The target was a bacterial protein annotated as containing a basic helix-loop-helix (bHLH) domain. Its site was a largely helical surface, mixing leucines with charged side chains and running out to the C terminus.

Target sequence: MGQVIHFKELHQARRRRSEKASMEQCVGLLEWNLKRSLDHYFSSPPEEKSIRATQIRKLSEILEYALRLL

The binder was an antibody Fv, numbered here sequentially along each chain.

Starting binder: VH: EVQLEESGPELVKPGASVKISCKASGYTYTFRFANWLRQKPGQGLEWIGWVLIGITNYNEKFKDKATLTADTSSSIVYMHLSSLTSDDNAVYFCTRRSFYRPLLYWGEGTLLTVSS VL: DILMTQTPLSLPVSLGDQASISCRSSQSLLISNGNNLLEWYLQKPGQSPTLLIYKASNRASGVPDRFSGSGSGTDFTLKISRVEAEDLGVYYCFQRLGSPATFGAGTKLEVK

Computed backbone of the complex, before any changes:
Amino acid sequence: MGQVIHFKELHQARRRRSEKASMEQCVGLLEWNLKRSLDHYFSSPPEEKSIRATQIRKLSEILEYALRLL
Amino acid sequence: EVQLEESGPELVKPGASVKISCKASGYTYTFRFANWLRQKPGQGLEWIGWVLIGITNYNEKFKDKATLTADTSSSIVYMHLSSLTSDDNAVYFCTRRSFYRPLLYWGEGTLLTVSS
Amino acid sequence: DILMTQTPLSLPVSLGDQASISCRSSQSLLISNGNNLLEWYLQKPGQSPTLLIYKASNRASGVPDRFSGSGSGTDFTLKISRVEAEDLGVYYCFQRLGSPATFGAGTKLEVK
Repeated sequence: MGQVIHFKELHQARRRRSEKASMEQCVGLLEWNLKRSLDHYFSSPPEEKSIRATQIRKLSEILEYALRLL
Repeated sequence: EVQLEESGPELVKPGASVKISCKASGYTYTFRFANWLRQKPGQGLEWIGWVLIGITNYNEKFKDKATLTADTSSSIVYMHLSSLTSDDNAVYFCTRRSFYRPLLYWGEGTLLTVSS
Repeated sequence: DILMTQTPLSLPVSLGDQASISCRSSQSLLISNGNNLLEWYLQKPGQSPTLLIYKASNRASGVPDRFSGSGSGTDFTLKISRVEAEDLGVYYCFQRLGSPATFGAGTKLEVK
């Protein structure tokens, strides 16, 4: 009885740890892309800033969603 | 190590506007996600909204009262409150998150007093 | 809006007592990955709130193990096994699943 519960709990802990690591990698990539997009925005001519701002907004929305699931 | 410094107490007349600032130190630019909250005297906490680079989200109750902005080149976020009345008397808190904890770091609060 | 109902609103205790605070949400806070998007905060007199519990049951760093959070979906509980003077203040539950994010009305833990 206790042994069965122990195996089940150990399996669940390993799965949660793997999911955490994957989500951490996803957030890291989003943050990297957002930083890169900000650099492009600041280096862009004025007529292109609206398009760059839209890209930043979309990345920020995805990042917020990812952070919410944590 | 992480500290959020809010601008100091404000005493204003009805109808005026105020801009409250929140400067982070020891906080990385990763997760520039910030929340603002209100607490009226003797009352509970209310969520006003959050700001992240390029986007904001507001509690509908505050959409005509508050405007949240973030300085993209610094660790400062702002809340602009307009058309102030005595109903706006409260302490206003800024917060920032860690990776897993959404309201982890808190400012000391900004006391707003609107003279009647 | 997701309504957060805390009970009781006032909880007088003797130091050393066990305390239990209930928080009920009008909608399930359980998301598909198994997390409940529910936190508990303590606001001591004259201070900013501090985080105690996140995702219903995880203690924040530095929070004593006498604090425990439990529950899932719509019903959540914060327990304090032995109340100490430093635990006095107002406890708030908070949900971040819906927009607006909302707090319960608070439970004031105070000495009898």

All structures and binding outcomes were computed, not measured. Each variant was compared with its parent, the best design up to that point.

The first variant combined heavy-chain Phe31Met and Arg97Leu with light-chain Ile31Val, and appeared detrimental to predicted binding. In the parent, Phe31 lay against target Val27, Glu31 and Leu67, Arg97 hydrogen-bonded to the target's Leu67 backbone, and Ile31 touched target Leu69. The variant had no reliable pose, and no single edit could be blamed.

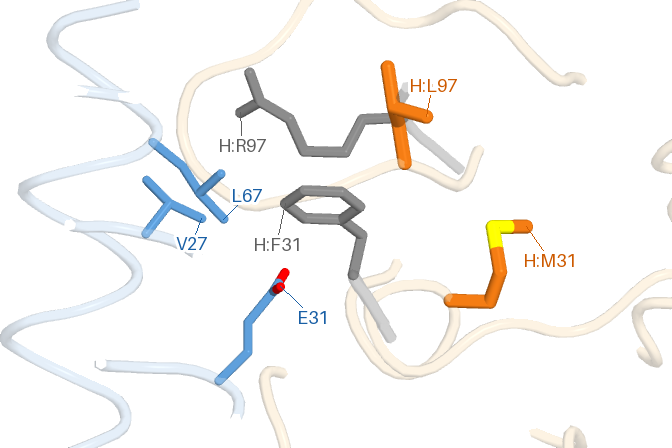
Heavy-chain Phe31Met and Arg97Leu, overlaid on the parent's pose near target Val27, Glu31 and Leu67, with old side chains gray, new ones orange and target residues blue. Each close-up shows one of several predicted models, with close polar atoms joined by dashes; the text goes by what most predictions agree on, which may be fewer bonds.

With light-chain Arg96Asn swapped in, the Fv ended up a weaker predicted binder. The arginine had hydrogen-bonded to the backbone of target Arg68. Asparagine may have been too short to do so in this arrangement, though the variant's placement was too uncertain to tell.

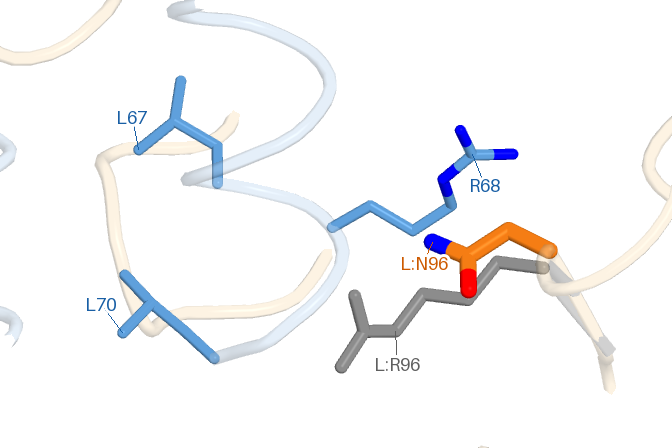
Light-chain Arg96Asn, overlaid on the parent's pose near target Leu67, Arg68 and Leu70.

When the binder carried heavy-chain Phe33Tyr, its computed affinity rose. Phenylalanine had simply rested against target Glu64. Tyrosine kept that contact, added a hydrogen bond to the glutamate and reached target Leu67, so its hydroxyl probably gave the acid a welcome polar partner. This variant became the parent.

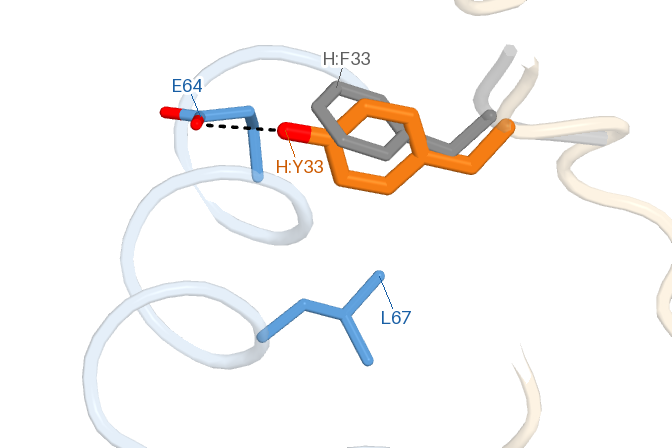
Heavy-chain Phe33Tyr with target Glu64 and Leu67.

Heavy-chain Phe99Arg, together with light-chain Leu37Val and Arg96Asn, improved modelled binding. Phe99 had packed against target Met23, Glu24, Val27 and Leu70, whereas Arg99 formed a salt bridge with target Glu31. Val37 settled against target Arg68, which leucine had only grazed, and Asn96 made a backbone hydrogen bond to the same residue.

The pose shifted too: heavy-chain Tyr29 gained a hydrogen bond to target Glu31, and heavy-chain Arg32 a salt bridge with target Glu64. All three edits were carried forward, including one that had hurt on its own, and the credit could not be divided here.

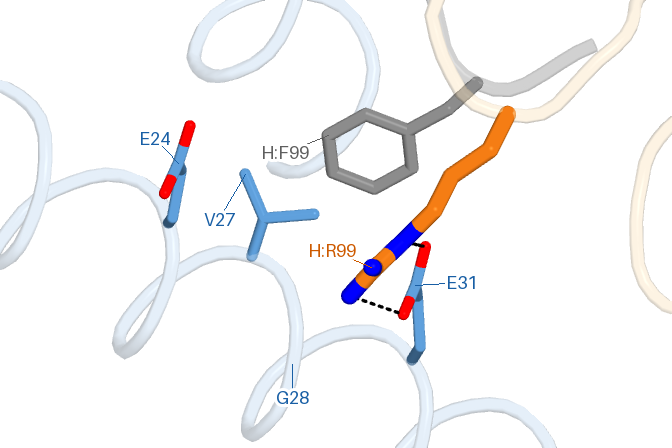
Heavy-chain Phe99Arg near target Glu24, Val27, Gly28 and Glu31, with the old binder overlaid on the new pose.

Heavy-chain Tyr29Val and Gly54Thr plus light-chain Asn35His appeared highly detrimental to predicted binding. Tyr29 had hydrogen-bonded to target Glu31, Gly54 had brushed target Tyr41, and Asn35 had hydrogen-bonded to the target backbone from Arg68 to Leu70. No trustworthy pose emerged. Disturbing polar anchors on both chains at once was a plausible cause.

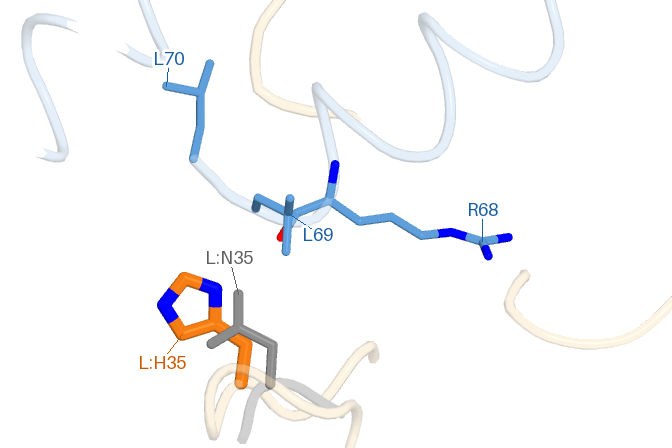
Light-chain Asn35His with target Arg68, Leu69 and Leu70.

Swapping in light-chain Leu97Ile left the Fv binding much like the parent in the model. Both isomers only skimmed target Arg68, so the change of shape had little to act on. The parent was kept.

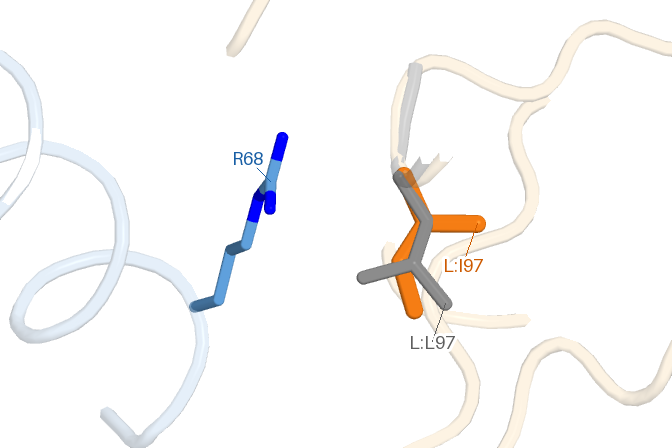
Light-chain Leu97Ile with target Arg68.

With heavy-chain Phe31Lys, expected affinity fell sharply. The ring had packed against target Glu31, Leu34 and Lys35, and the variant could not be placed with confidence. A flexible, charged chain was probably a poor substitute for a flat nonpolar face, especially beside another lysine.

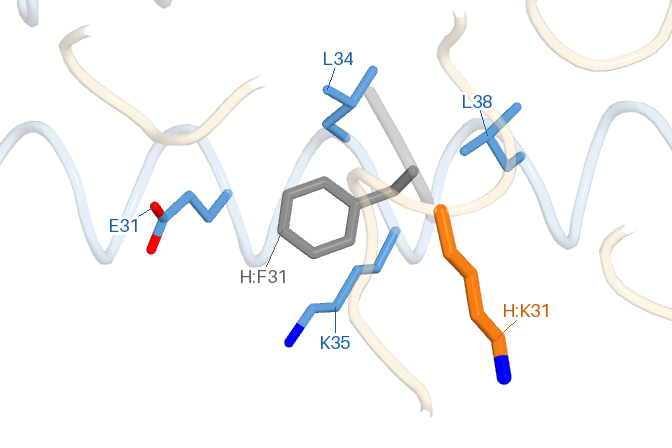
Heavy-chain Phe31Lys, overlaid on the parent's pose near target Glu31, Leu34, Lys35 and Leu38.

Heavy-chain Tyr29Arg greatly weakened predicted binding. Tyrosine had both packed against target Glu31 and hydrogen-bonded to it. Arginine might seem a natural partner for glutamate, yet it yielded no dependable pose, suggesting that opposite charge could not replace the fit of the ring and its hydroxyl.

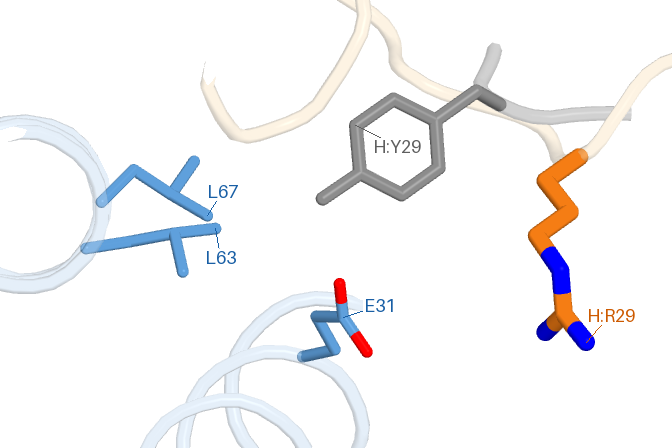
Heavy-chain Tyr29Arg, overlaid on the parent's pose near target Glu31, Leu63 and Leu67.

Heavy-chain Tyr33Arg appeared inconsequential for computed binding. Since the pose shift, Tyr33 had lacked any steady contact. Arginine hydrogen-bonded to target Ser60 and packed against it and Glu64, but these additions brought no clear gain, and tyrosine stayed.

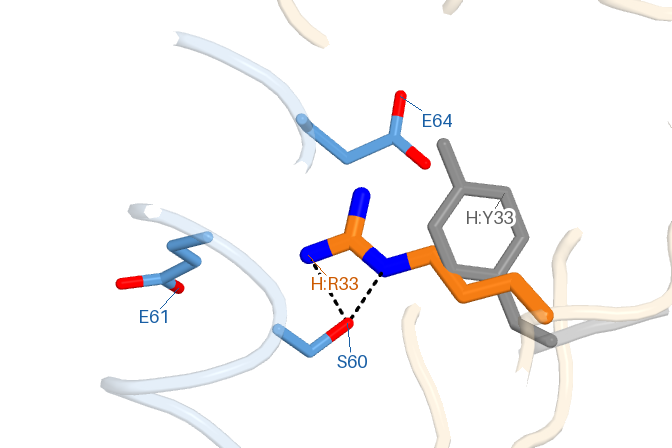
Heavy-chain Tyr33Arg with target Ser60, Glu61 and Glu64.

Given heavy-chain Phe31Tyr, the Fv became a weaker predicted binder. The new ring touched the same target residues, Glu31, Leu34 and Lys35. However, heavy-chain Tyr29 lost its hold on target Glu31, and light-chain Lys55 lost a hydrogen bond to the target's Leu67 backbone. Accommodating the hydroxyl may have cost more than a new bond between light-chain Asn96 and target Glu64 returned.

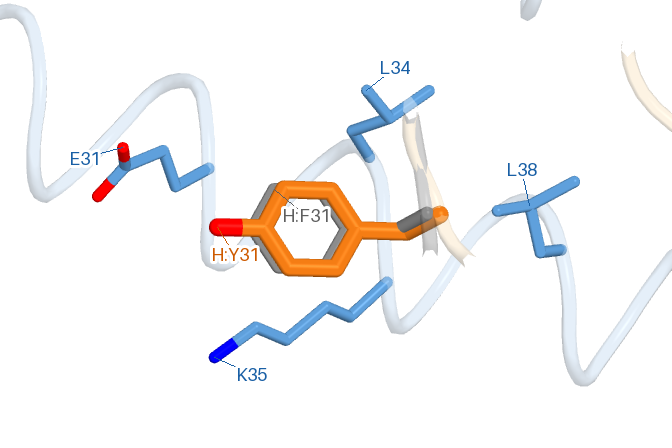
Heavy-chain Phe31Tyr with target Glu31, Leu34, Lys35 and Leu38.

When the binder carried heavy-chain Trp50Tyr, its modelled affinity dropped steeply. Tryptophan had made only glancing contact with target Arg57, and tyrosine made no steady contact. Yet the pose moved, separating heavy-chain Arg32 from target Leu63 and Glu64, and heavy-chain Leu52 from target Leu38. The larger ring may have been supporting the surrounding loops.

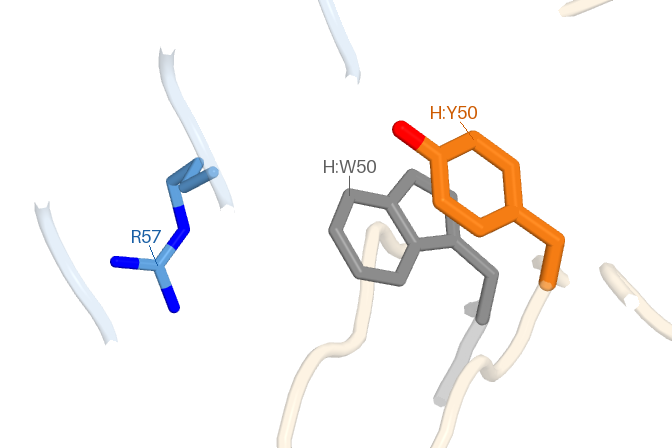
Heavy-chain Trp50Tyr with target Arg57.

Heavy-chain Ile55Trp weakened predicted binding. Isoleucine had nestled against target Ala53, Ile56 and Arg57. Tryptophan reached only Arg57, and the neighbouring heavy-chain Thr56 lost its backbone hydrogen bond to that residue. The patch seemed to suit a compact, branched side chain better than a bulky ring.

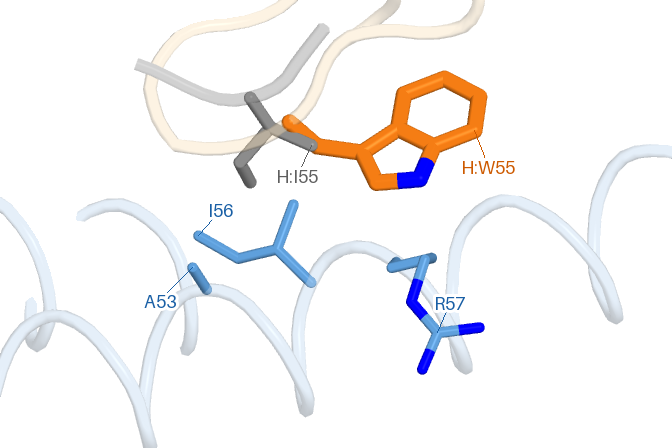
Heavy-chain Ile55Trp with target Ala53, Ile56 and Arg57.

Heavy-chain Tyr29His appeared severely detrimental to computed binding. Histidine kept neither the packing nor the hydrogen bond with target Glu31, and the salt bridge from heavy-chain Arg32 to target Glu64 also vanished. Although aromatic and polar, histidine probably lacked tyrosine's reach.

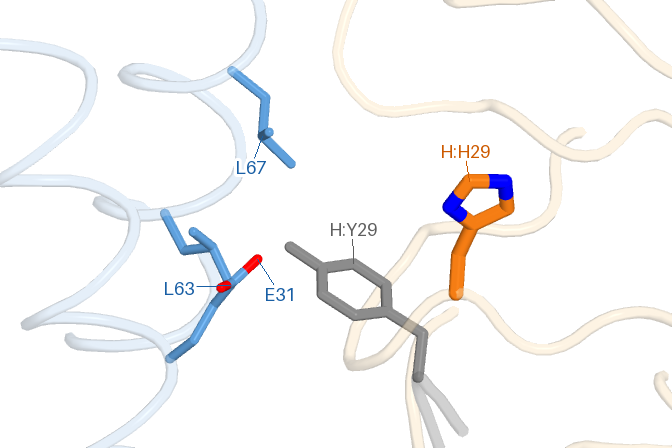
Heavy-chain Tyr29His with target Glu31, Leu63 and Leu67.

With heavy-chain Phe31Gln, Arg32Lys and Arg97Lys swapped in, the Fv was predicted to be a far weaker binder. Both arginines had formed salt bridges with target Glu64, while Phe31 packed around target Leu34. The model found no convincing pose. Lysine keeps arginine's charge but offers fewer ways to hydrogen-bond, though losing the ring could equally have been responsible.

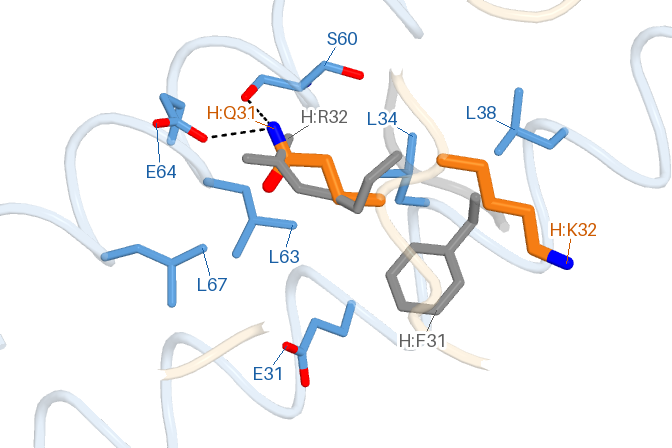
Heavy-chain Phe31Gln and Arg32Lys near target Glu31, Leu34, Ser60, Leu63 and Glu64.

Once the binder carried heavy-chain Arg101His, its predicted affinity rose. Neither residue made steady contact with the target, so the effect was presumably indirect. Heavy-chain Phe31 left target Glu31 and Lys35 for Ser60, Leu63 and Glu64, while heavy-chain Arg32 gave up its contact with Leu63. The contacts did not reveal how the edit caused this. The variant became the parent.

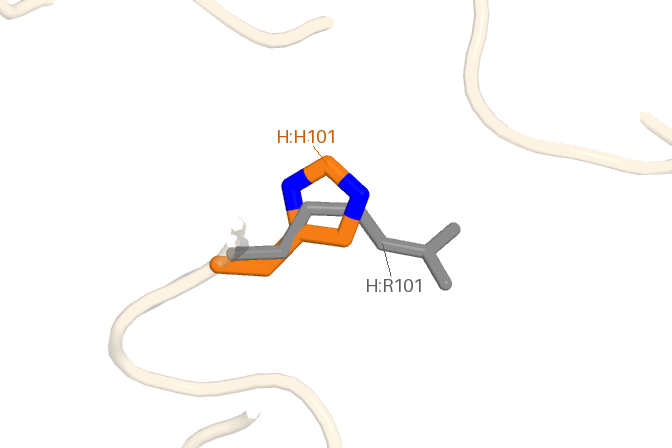
Heavy-chain Arg101His, with no target residue close enough to be drawn.

Light-chain Ile31Leu had essentially no effect on modelled binding. Either side chain packed against target Arg68 and Leu69. An extra hydrogen bond from light-chain Asn35 to the target's Leu69 backbone made no evident difference, and isoleucine was retained.

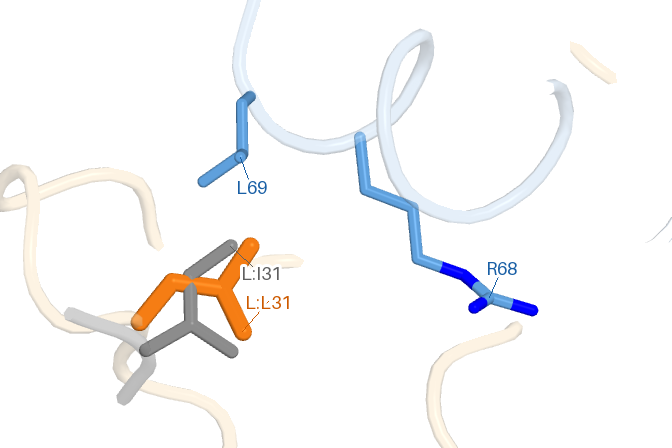
Light-chain Ile31Leu with target Arg68 and Leu69.

Light-chain Leu97Glu appeared detrimental to predicted binding. Like leucine, glutamate only grazed target Arg68, and it formed no salt bridge. The contacts left the loss unexplained, although an unpaired charge at the interface edge may have been costly.

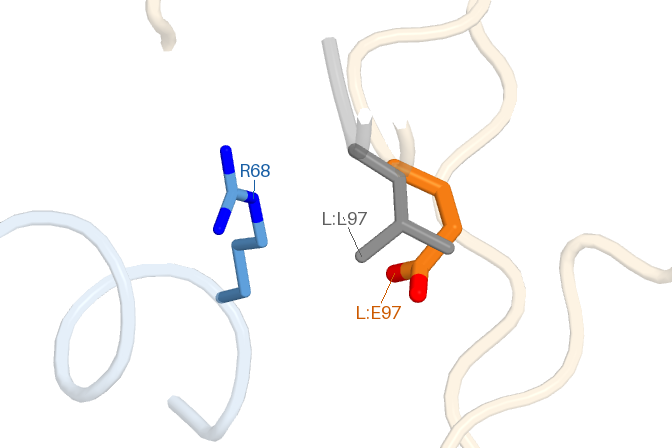
Light-chain Leu97Glu with target Arg68.

Swapping in heavy-chain Arg99Phe left a much weaker predicted binder. Arginine had packed against target Val27 and Leu70 while forming a salt bridge with Glu31. Phenylalanine touched all three, as well as Leu67, but could not pair with the charge, and heavy-chain Phe31 lost contact with target Ser60, Glu64 and Leu67. This lone reversal suggested that, in this parent, the salt bridge was worth more than extra nonpolar packing.

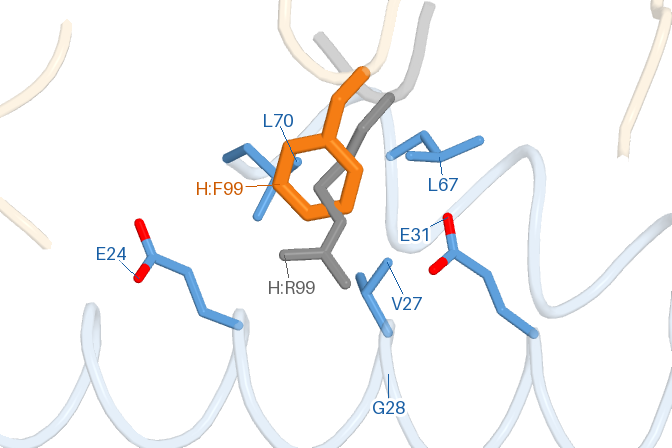
Heavy-chain Arg99Phe with target Glu24, Val27, Glu31, Leu67 and Leu70.

The best design overall was therefore the Arg101His variant, carrying heavy-chain Phe33Tyr, Phe99Arg and Arg101His with light-chain Leu37Val and Arg96Asn. It was predicted to bind far better than the starting Fv, though confidence in its interface was only moderate.

Final binder: VH: EVQLEESGPELVKPGASVKISCKASGYTYTFRYANWLRQKPGQGLEWIGWVLIGITNYNEKFKDKATLTADTSSSIVYMHLSSLTSDDNAVYFCTRRSRYHPLLYWGEGTLLTVSS VL: DILMTQTPLSLPVSLGDQASISCRSSQSLLISNGNNVLEWYLQKPGQSPTLLIYKASNRASGVPDRFSGSGSGTDFTLKISRVEAEDLGVYYCFQNLGSPATFGAGTKLEVK

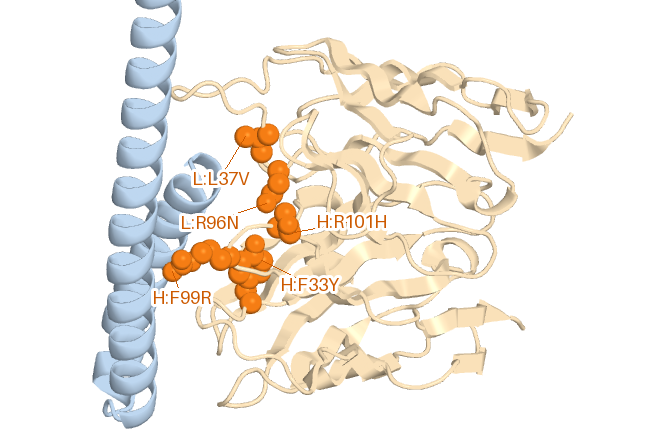
The final complex, with the target pale blue, the binder pale orange and side chains that differ from the start as orange spheres.

The predictions favored well-fitted polar partners for two target glutamates. Glu31 was best served by heavy-chain Tyr29 and Arg99, and Glu64 was met by heavy-chain Tyr33 and Arg97 and light-chain Asn96. Nonpolar packing surrounded these bonds, with heavy-chain Phe31 against target Leu34, Leu63 and Leu67, heavy-chain Leu52 and Ile53 against target Leu38, and the compact heavy-chain Ile55 against target Ala53, Ile56 and Arg57. Light-chain Asn33, Asn35, Lys55 and Asn96 hydrogen-bonded to the target's last residues, Arg68 to Leu70, though not all of these contacts were tested separately.

Away from the main contacts, the models preferred tryptophan at heavy-chain 50 and histidine at heavy-chain 101, and accepted either leucine or isoleucine at light-chain 31 and 97. They disfavored replacing heavy-chain Tyr29 or Arg99, adding charge or a hydroxyl at heavy-chain 31, putting a bulky ring at heavy-chain 55, and placing an unpaired acid at light-chain 97.